The site posed a mixed chemical problem: a nonpolar patch on a helix lay beside an exposed strand edge, with acidic and basic side chains scattered around both. A binder had to cover the greasy surface while giving partners to any polar groups it shielded from water. The target was an Lrp/AsnC family transcriptional regulator from Clostridia, and the binder was a nanobody.

Target sequence: MASRAYLLIKVSDTLDKDAFIEAVSELEKKFEVDFVDPVVGKYDLVVMIETSGSIDELARSIENLSWITKVEVLKFVALQDKRCLSLYDIESLLGGA

Starting nanobody: QVQLVESGGGLVQAGGSLRLSCAASGRTIRIIWMAWFRQAPGKEREFVAAVNYGGSTNYADSVKGRFTISRDNAKNTVFLQMNSLKPEDTAVYYCAARSSGFTEVEEQFFAYWGQGTQVTVSS

Residues were numbered sequentially along each chain, without an antibody numbering scheme. All structures and changes in binding came from computation, and none was measured. Mutations were made only in the binder, each mutant being built on the current lead and compared with it.

## Mutant 1: position 112

The p.Tyr112Trp mutation in CDR3 left predicted affinity about the same. Binder Tyr112 had hydrogen-bonded to the backbone of target Glu28 and rested against target Glu28 and Lys29. Tryptophan kept only the packing against Glu28, suggesting that the tyrosine's hydrogen bond contributed little. The starting design remained the current lead.

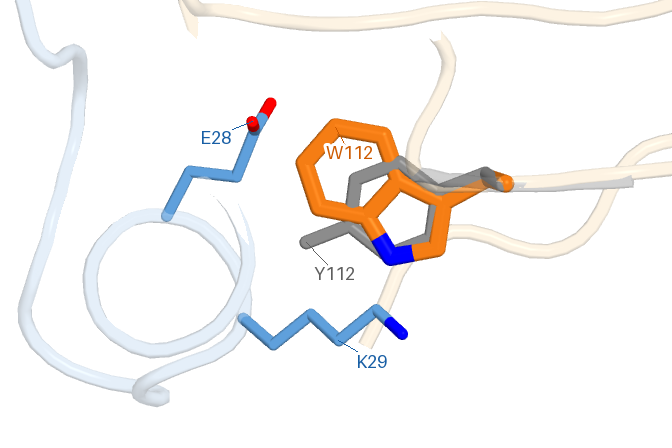
The p.Tyr112Trp mutation beside target Glu28 and Lys29, with the old side chain gray, the new one orange and target residues blue. Throughout, dashed lines are the polar contacts of just the one model drawn; the text follows the consensus of the predictions, so the two can differ.

## Mutant 2: position 27

With p.Arg27His in CDR1, predicted association was strongly disfavored relative to the current lead. Binder Arg27 had lain against target Phe31, whereas the mutant could not be placed reliably on the target. Histidine, shorter and mostly neutral, may have lacked the reach or charge needed here. The mutation was dropped.

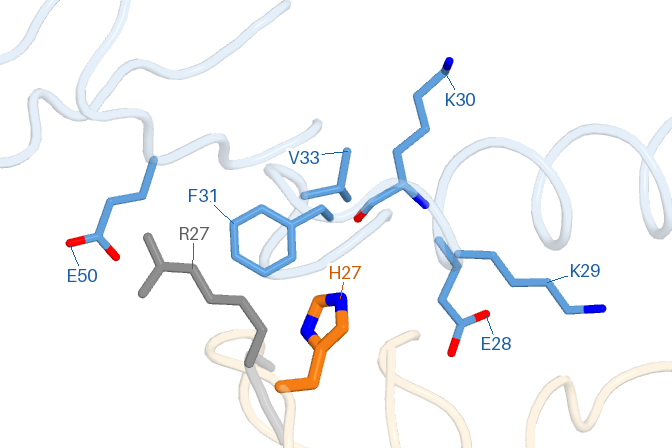
The p.Arg27His mutant laid onto the earlier design's pose, near target Glu28, Phe31 and Glu50.

## Mutant 3: position 29

The p.Ile29Lys mutant was predicted to bind much more tightly than the current lead. In CDR1, isoleucine had only packed against target Asp34. Lysine kept that contact and added hydrogen bonds to the backbone of target Glu28, Lys30 and Val33. Its ammonium group probably suited the carbonyl oxygens exposed where the helix gave way to a loop. This mutant became the current lead.

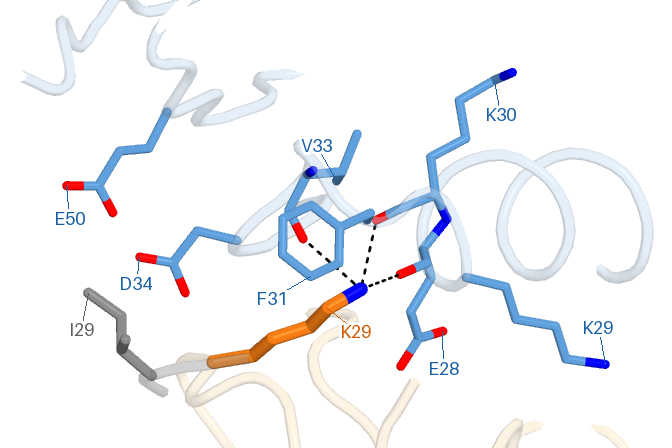
The p.Ile29Lys mutation with target Glu28, Lys30, Val33 and Asp34.

## Mutant 4: position 102

With p.Phe102Leu in CDR3, the modelled complex seemed far more loosely bound. Binder Phe102 had covered target Phe20, Ile21, Val24 and Pro38; leucine no longer reached Phe20. Binder Gln108 also left target Ile21, and binder Ser100 lost its backbone hydrogen bond to target Glu28.

New packing of Ser100 on target Val36 and a salt bridge from binder Glu104 to target Lys17 did not compensate. The nonpolar patch apparently needed the broader ring, and Phe102 stayed.

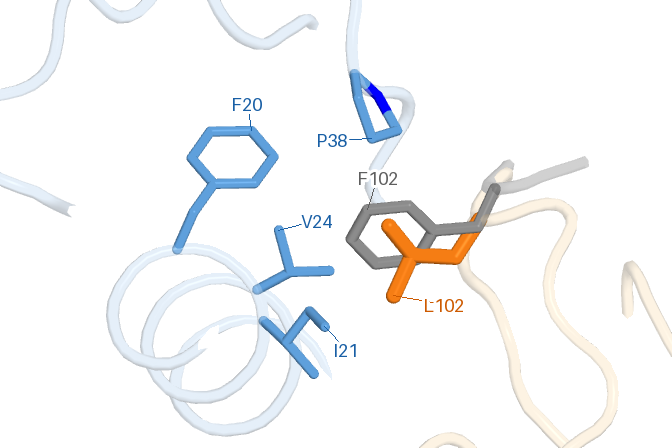
The p.Phe102Leu mutation with target Phe20, Ile21, Val24 and Pro38.

## Mutant 5: positions 27 and 108

According to the prediction, p.Arg27Phe + p.Gln108Ile bound far worse than the current lead. In that lead, binder Arg27 packed on target Phe31, hydrogen-bonded to its backbone and formed a salt bridge with target Glu50. Phenylalanine made no lasting contact, while isoleucine in CDR3 touched target Ile21 as glutamine had.

Binder Arg30 also lost its salt bridge to target Asp37, and binder Ser99 lost hydrogen bonds to target Glu28 and Asp34. Removing Arg27 was the likelier cause, given mutant 2, although Ile108 was never tested alone. Neither mutation was kept.

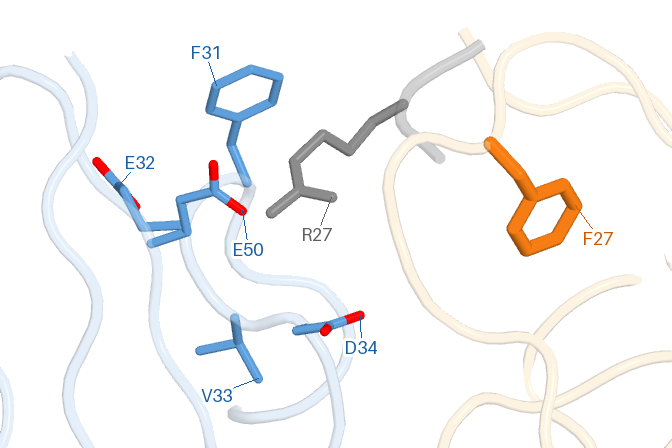
The p.Arg27Phe mutation with target Phe31, Asp34 and Glu50.

## Mutant 6: positions 29 and 30

Following p.Lys29Phe + p.Arg30His, the binder was expected to hold the target much less tightly. Binder Lys29 had bonded to the target backbone, while binder Arg30 had packed on target Phe35, paired with Asp37 and bonded through its own backbone to Asp34. No dependable complex emerged. Removing both positive charges beside an acidic strand plausibly hurt, but the effects could not be separated, and the pair was discarded.

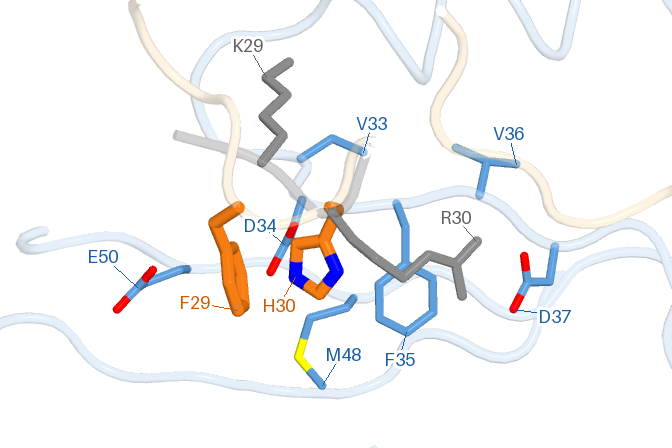
The p.Lys29Phe + p.Arg30His mutant laid onto the earlier design's pose, near target Asp34, Phe35 and Asp37.

## Mutant 7: position 99

The p.Ser99Arg mutation in CDR3 sharply decreased predicted affinity. Serine had hydrogen-bonded to target Glu28 and Asp34, packed on Glu28 and Phe35, and paired backbone to backbone with Val36. Arginine bonded to the backbone of target Glu28, Val33 and Asp34 but gave up Phe35 and Val36.

Despite new backbone contacts from binder Gln1 and Arg27, binder Lys29 lost its bonds to target Glu28 and Lys30, and Arg27 lost its salt bridge. The long cation seemed to compete for the site that the lysine already filled. Ser99 was retained.

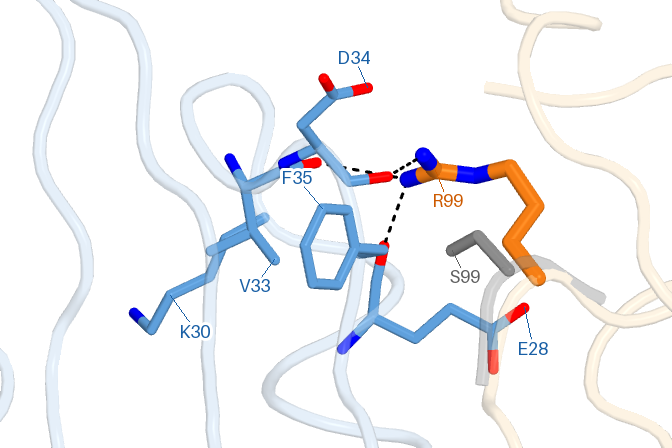
The p.Ser99Arg mutation with target Glu28, Val33, Asp34 and Phe35.

## Mutant 8: position 99

For the binder carrying p.Ser99Thr, predicted association was roughly on par with the current lead. Threonine preserved serine's contacts with target Glu28, Phe35 and Val36, losing only the hydrogen bond to the Asp34 backbone. An extra methyl group apparently fitted without adding anything, and the lead was unchanged.

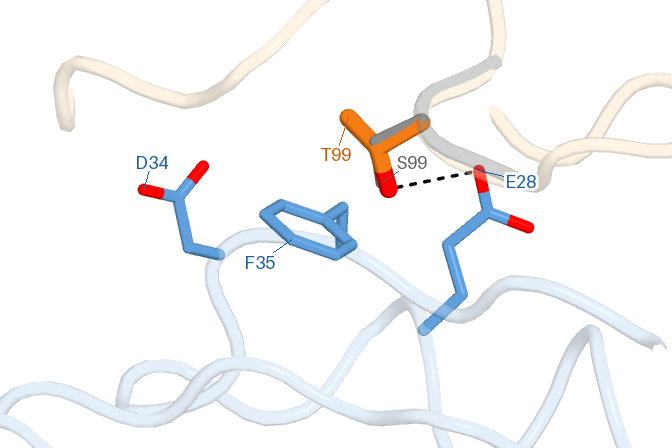
The p.Ser99Thr mutation with target Glu28, Asp34 and Phe35.

## Mutant 9: positions 98 and 102

The p.Arg98Leu + p.Phe102Met mutant was computed to bind far less tightly than the current lead. In CDR3, Arg98 had only grazed target Glu28, whereas Phe102 had filled the nonpolar patch. The mutant found no convincing position on the target. Losing the ring fitted the result with leucine at 102, though Arg98 may also have supported the loop. Both mutations were set aside.

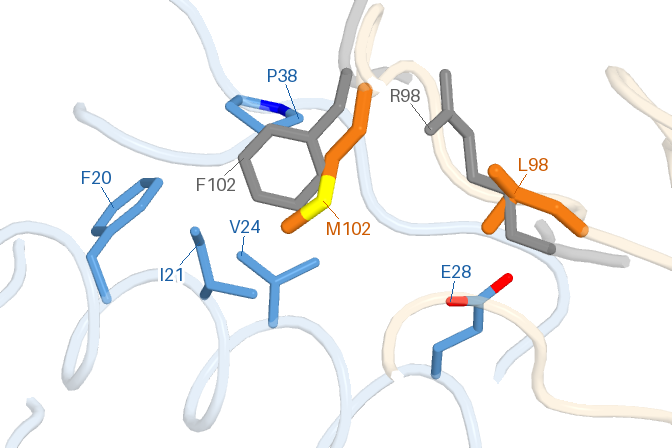
The p.Arg98Leu + p.Phe102Met mutations with target Phe20, Ile21, Val24, Glu28 and Pro38.

## Mutant 10: position 109

With p.Phe109Trp in CDR3, the predicted complex seemed much looser. Binder Phe109 had leaned on target Ile21, but the mutant's placement was too uncertain to assign contacts. The larger indole may have crowded the loop. Phe109 was kept.

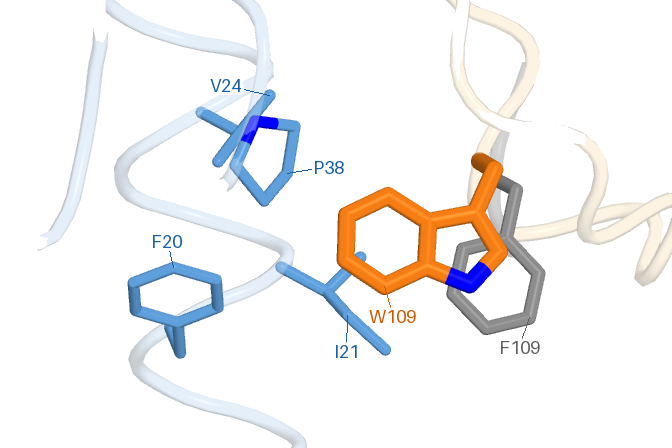
The p.Phe109Trp mutation with target Phe20, Ile21, Val24 and Pro38.

## Mutant 11: positions 99 and 101

The prediction had p.Ser99Thr + p.Gly101Met binding far worse than the current lead. In CDR3, Gly101 had hydrogen-bonded through its backbone to target Val36 and Asp37. Methionine kept the Asp37 bond and packed there, but lost Val36. Thr99 held most of serine's contacts, though not the backbone pairing with Val36, and binder Tyr112 stopped packing on target Glu28.

Because threonine alone had been neutral, methionine was the probable cause, perhaps being too bulky so near the strand. The pair was dropped.

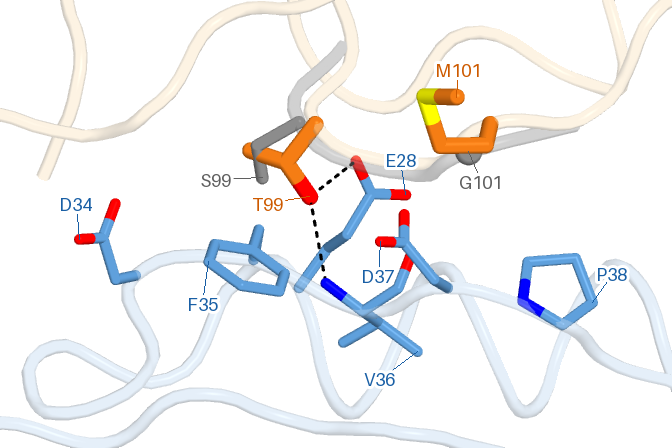
The p.Ser99Thr + p.Gly101Met mutations with target Glu28, Phe35, Val36 and Asp37.

## Mutant 12: positions 99 and 101

Following p.Ser99Gly + p.Gly101Ser, the binder was expected to bind about as tightly as the current lead. Gly99 kept only a backbone hydrogen bond to target Glu28, and Ser101 only one to target Asp37. Binder Ser100 lost its bond to Glu28, and binder Phe102 slipped off target Phe20 and Ile21. These losses did not explain the neutral outcome, though small residues appeared tolerable at both positions. The lead stayed as it was.

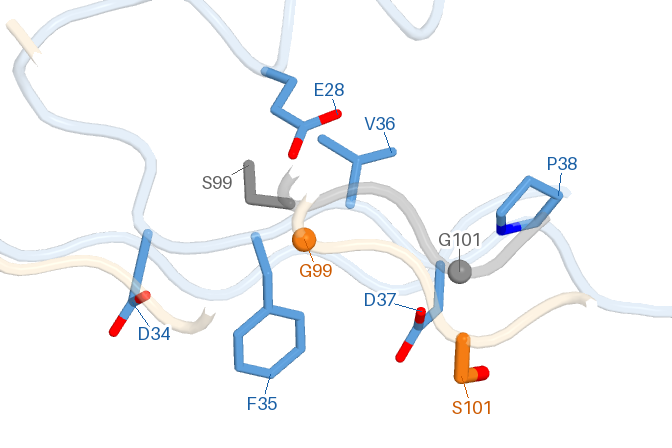
The p.Ser99Gly + p.Gly101Ser mutations with target Glu28, Phe35, Val36 and Asp37.

## Mutant 13: position 30

The p.Arg30Trp mutation greatly decreased predicted affinity. Arginine had engaged target Asp34, Phe35 and Asp37, whereas the mutant yielded no trustworthy arrangement. Tryptophan offered a packing surface but no charge for Asp37, a shortcoming largely shared by the histidine in mutant 6. Arg30 remained.

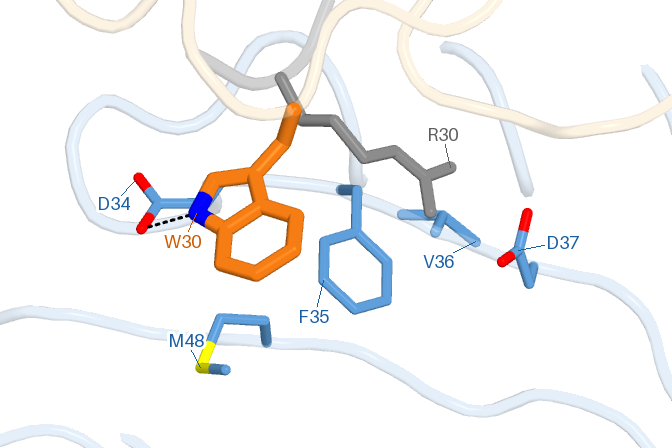
The p.Arg30Trp mutation with target Asp34, Phe35 and Asp37.

## Mutant 14: positions 101 and 102

For the binder carrying p.Gly101Glu + p.Phe102His, computed association was heavily disfavored. The original residues had bonded to the target strand and covered the nonpolar patch; their replacements gave no well-defined complex. Glutamate may have been repelled by target Asp37, and histidine was probably too small and polar for the patch. Either could have sufficed, and neither was carried forward.

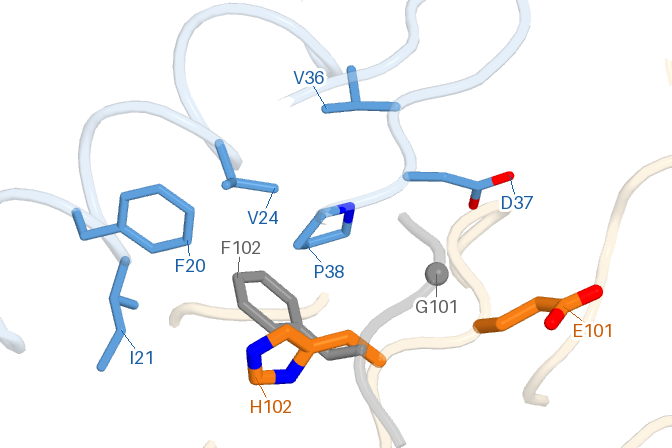
The p.Gly101Glu + p.Phe102His mutations with target Phe20, Val24, Asp37 and Pro38.

## Mutant 15: position 100

The p.Ser100Asn mutant was predicted to bind more tightly than the current lead. This CDR3 serine had offered only a backbone hydrogen bond to target Glu28. Asparagine kept it, added a side-chain bond to Glu28 and packed on target Val24 and Glu28. The amide seemed just long enough to reach the helix. This mutant became the current lead, with binder Lys29 retained.

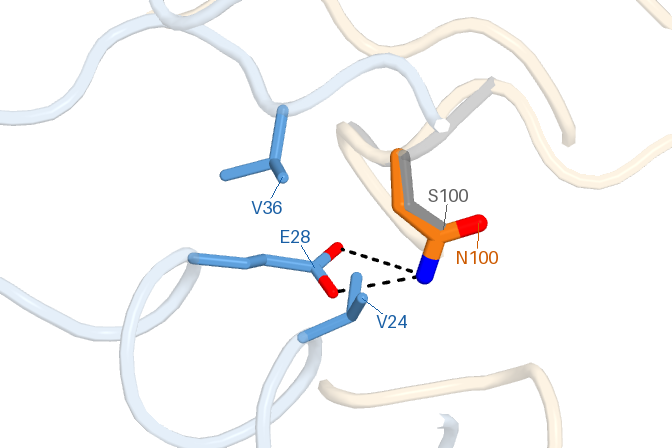
The p.Ser100Asn mutation with target Val24, Glu28 and Val36.

## Mutant 16: position 109

With p.Phe109Trp, now on the Asn100 background, the modelled complex seemed far more loosely bound. Tryptophan touched target Ile21 as phenylalanine had. However, binder Lys29 stopped packing on target Asp34, and binder Ser99 and Asn100 each lost a hydrogen bond to target Glu28. As suspected for mutant 10, the extra bulk may have shifted the loop. Phe109 stayed.

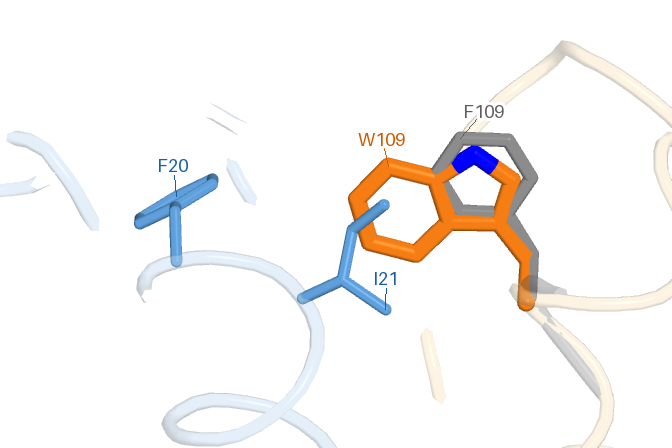
The p.Phe109Trp mutation near target Phe20 and Ile21, with the old binder laid onto the new pose.

## Mutant 17: position 100

According to the prediction, p.Asn100Arg bound far worse than the current lead. Asparagine had fitted against target Val24 and Glu28, but the arginine mutant could not be positioned with any certainty. Although its charge complemented Glu28, arginine was probably too long for a space that accepted serine and asparagine. Asn100 was kept.

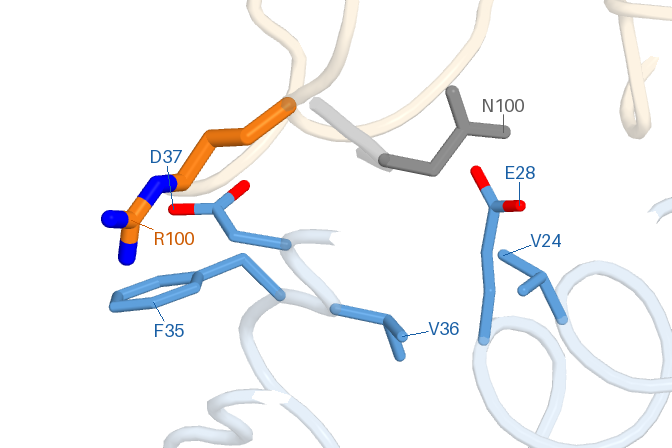
The p.Asn100Arg mutant laid onto the earlier design's pose, near target Val24, Glu28 and Val36.

## Mutant 18: positions 111 and 112

Following p.Ala111Ser + p.Tyr112Phe in CDR3, the binder was expected to bind more tightly than the current lead. Serine preserved alanine's packing on target Glu28 and Lys29 and added hydrogen bonds to target Ser25 and Glu28. Phenylalanine gave up tyrosine's bond to the Glu28 backbone but packed on target Lys29 as well as Glu28. The new hydroxyl plausibly suited this polar face of the helix, although neither mutation was tested alone. Both were carried forward.

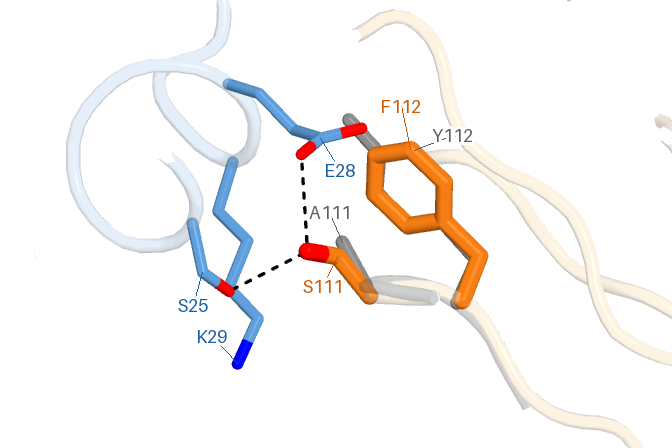
The p.Ala111Ser + p.Tyr112Phe mutations with target Ser25, Glu28 and Lys29.

## What the target wanted

The best design overall carried p.Ile29Lys + p.Ser100Asn + p.Ala111Ser + p.Tyr112Phe. It was predicted to bind far better than the starting nanobody, with a confidently modelled interface.

Final nanobody: QVQLVESGGGLVQAGGSLRLSCAASGRTKRIIWMAWFRQAPGKEREFVAAVNYGGSTNYADSVKGRFTISRDNAKNTVFLQMNSLKPEDTAVYYCAARSNGFTEVEEQFFSFWGQGTQVTVSS

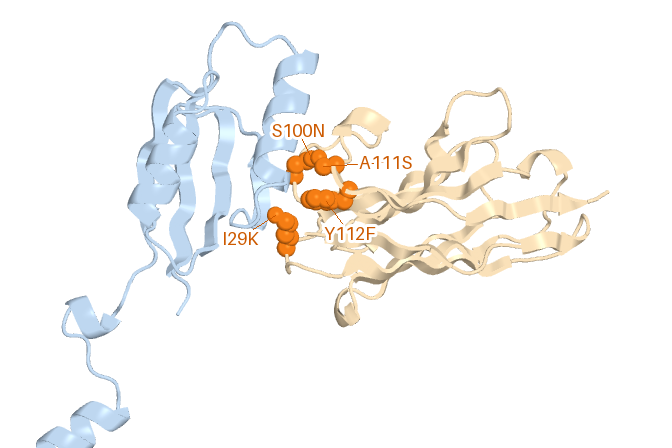
The whole final complex, with the target pale blue, the binder pale orange and the side chains that differ from the start as orange spheres.

In CDR1, the predictions favored long, positively charged side chains: Arg27 against target Phe31, Lys29 at the target backbone just beyond the helix, and Arg30 across target Phe35 and Asp37. In CDR3, they favored phenylalanine at 102 over target Phe20, Ile21, Val24 and Pro38, with binder Phe109 beside Ile21. Small residues suited binder positions 99 and 101 along the strand edge. Around target Glu28, the preference was for compact polar groups, binder Asn100 and Ser111, the latter tested only with Phe112. Position 112 accepted several aromatic rings.

The predictions argued against replacing the CDR1 cations with rings, exchanging Phe102 for a nonaromatic or polar residue, enlarging Phe109, or placing long side chains at binder positions 99 to 101, even when their charge complemented the target.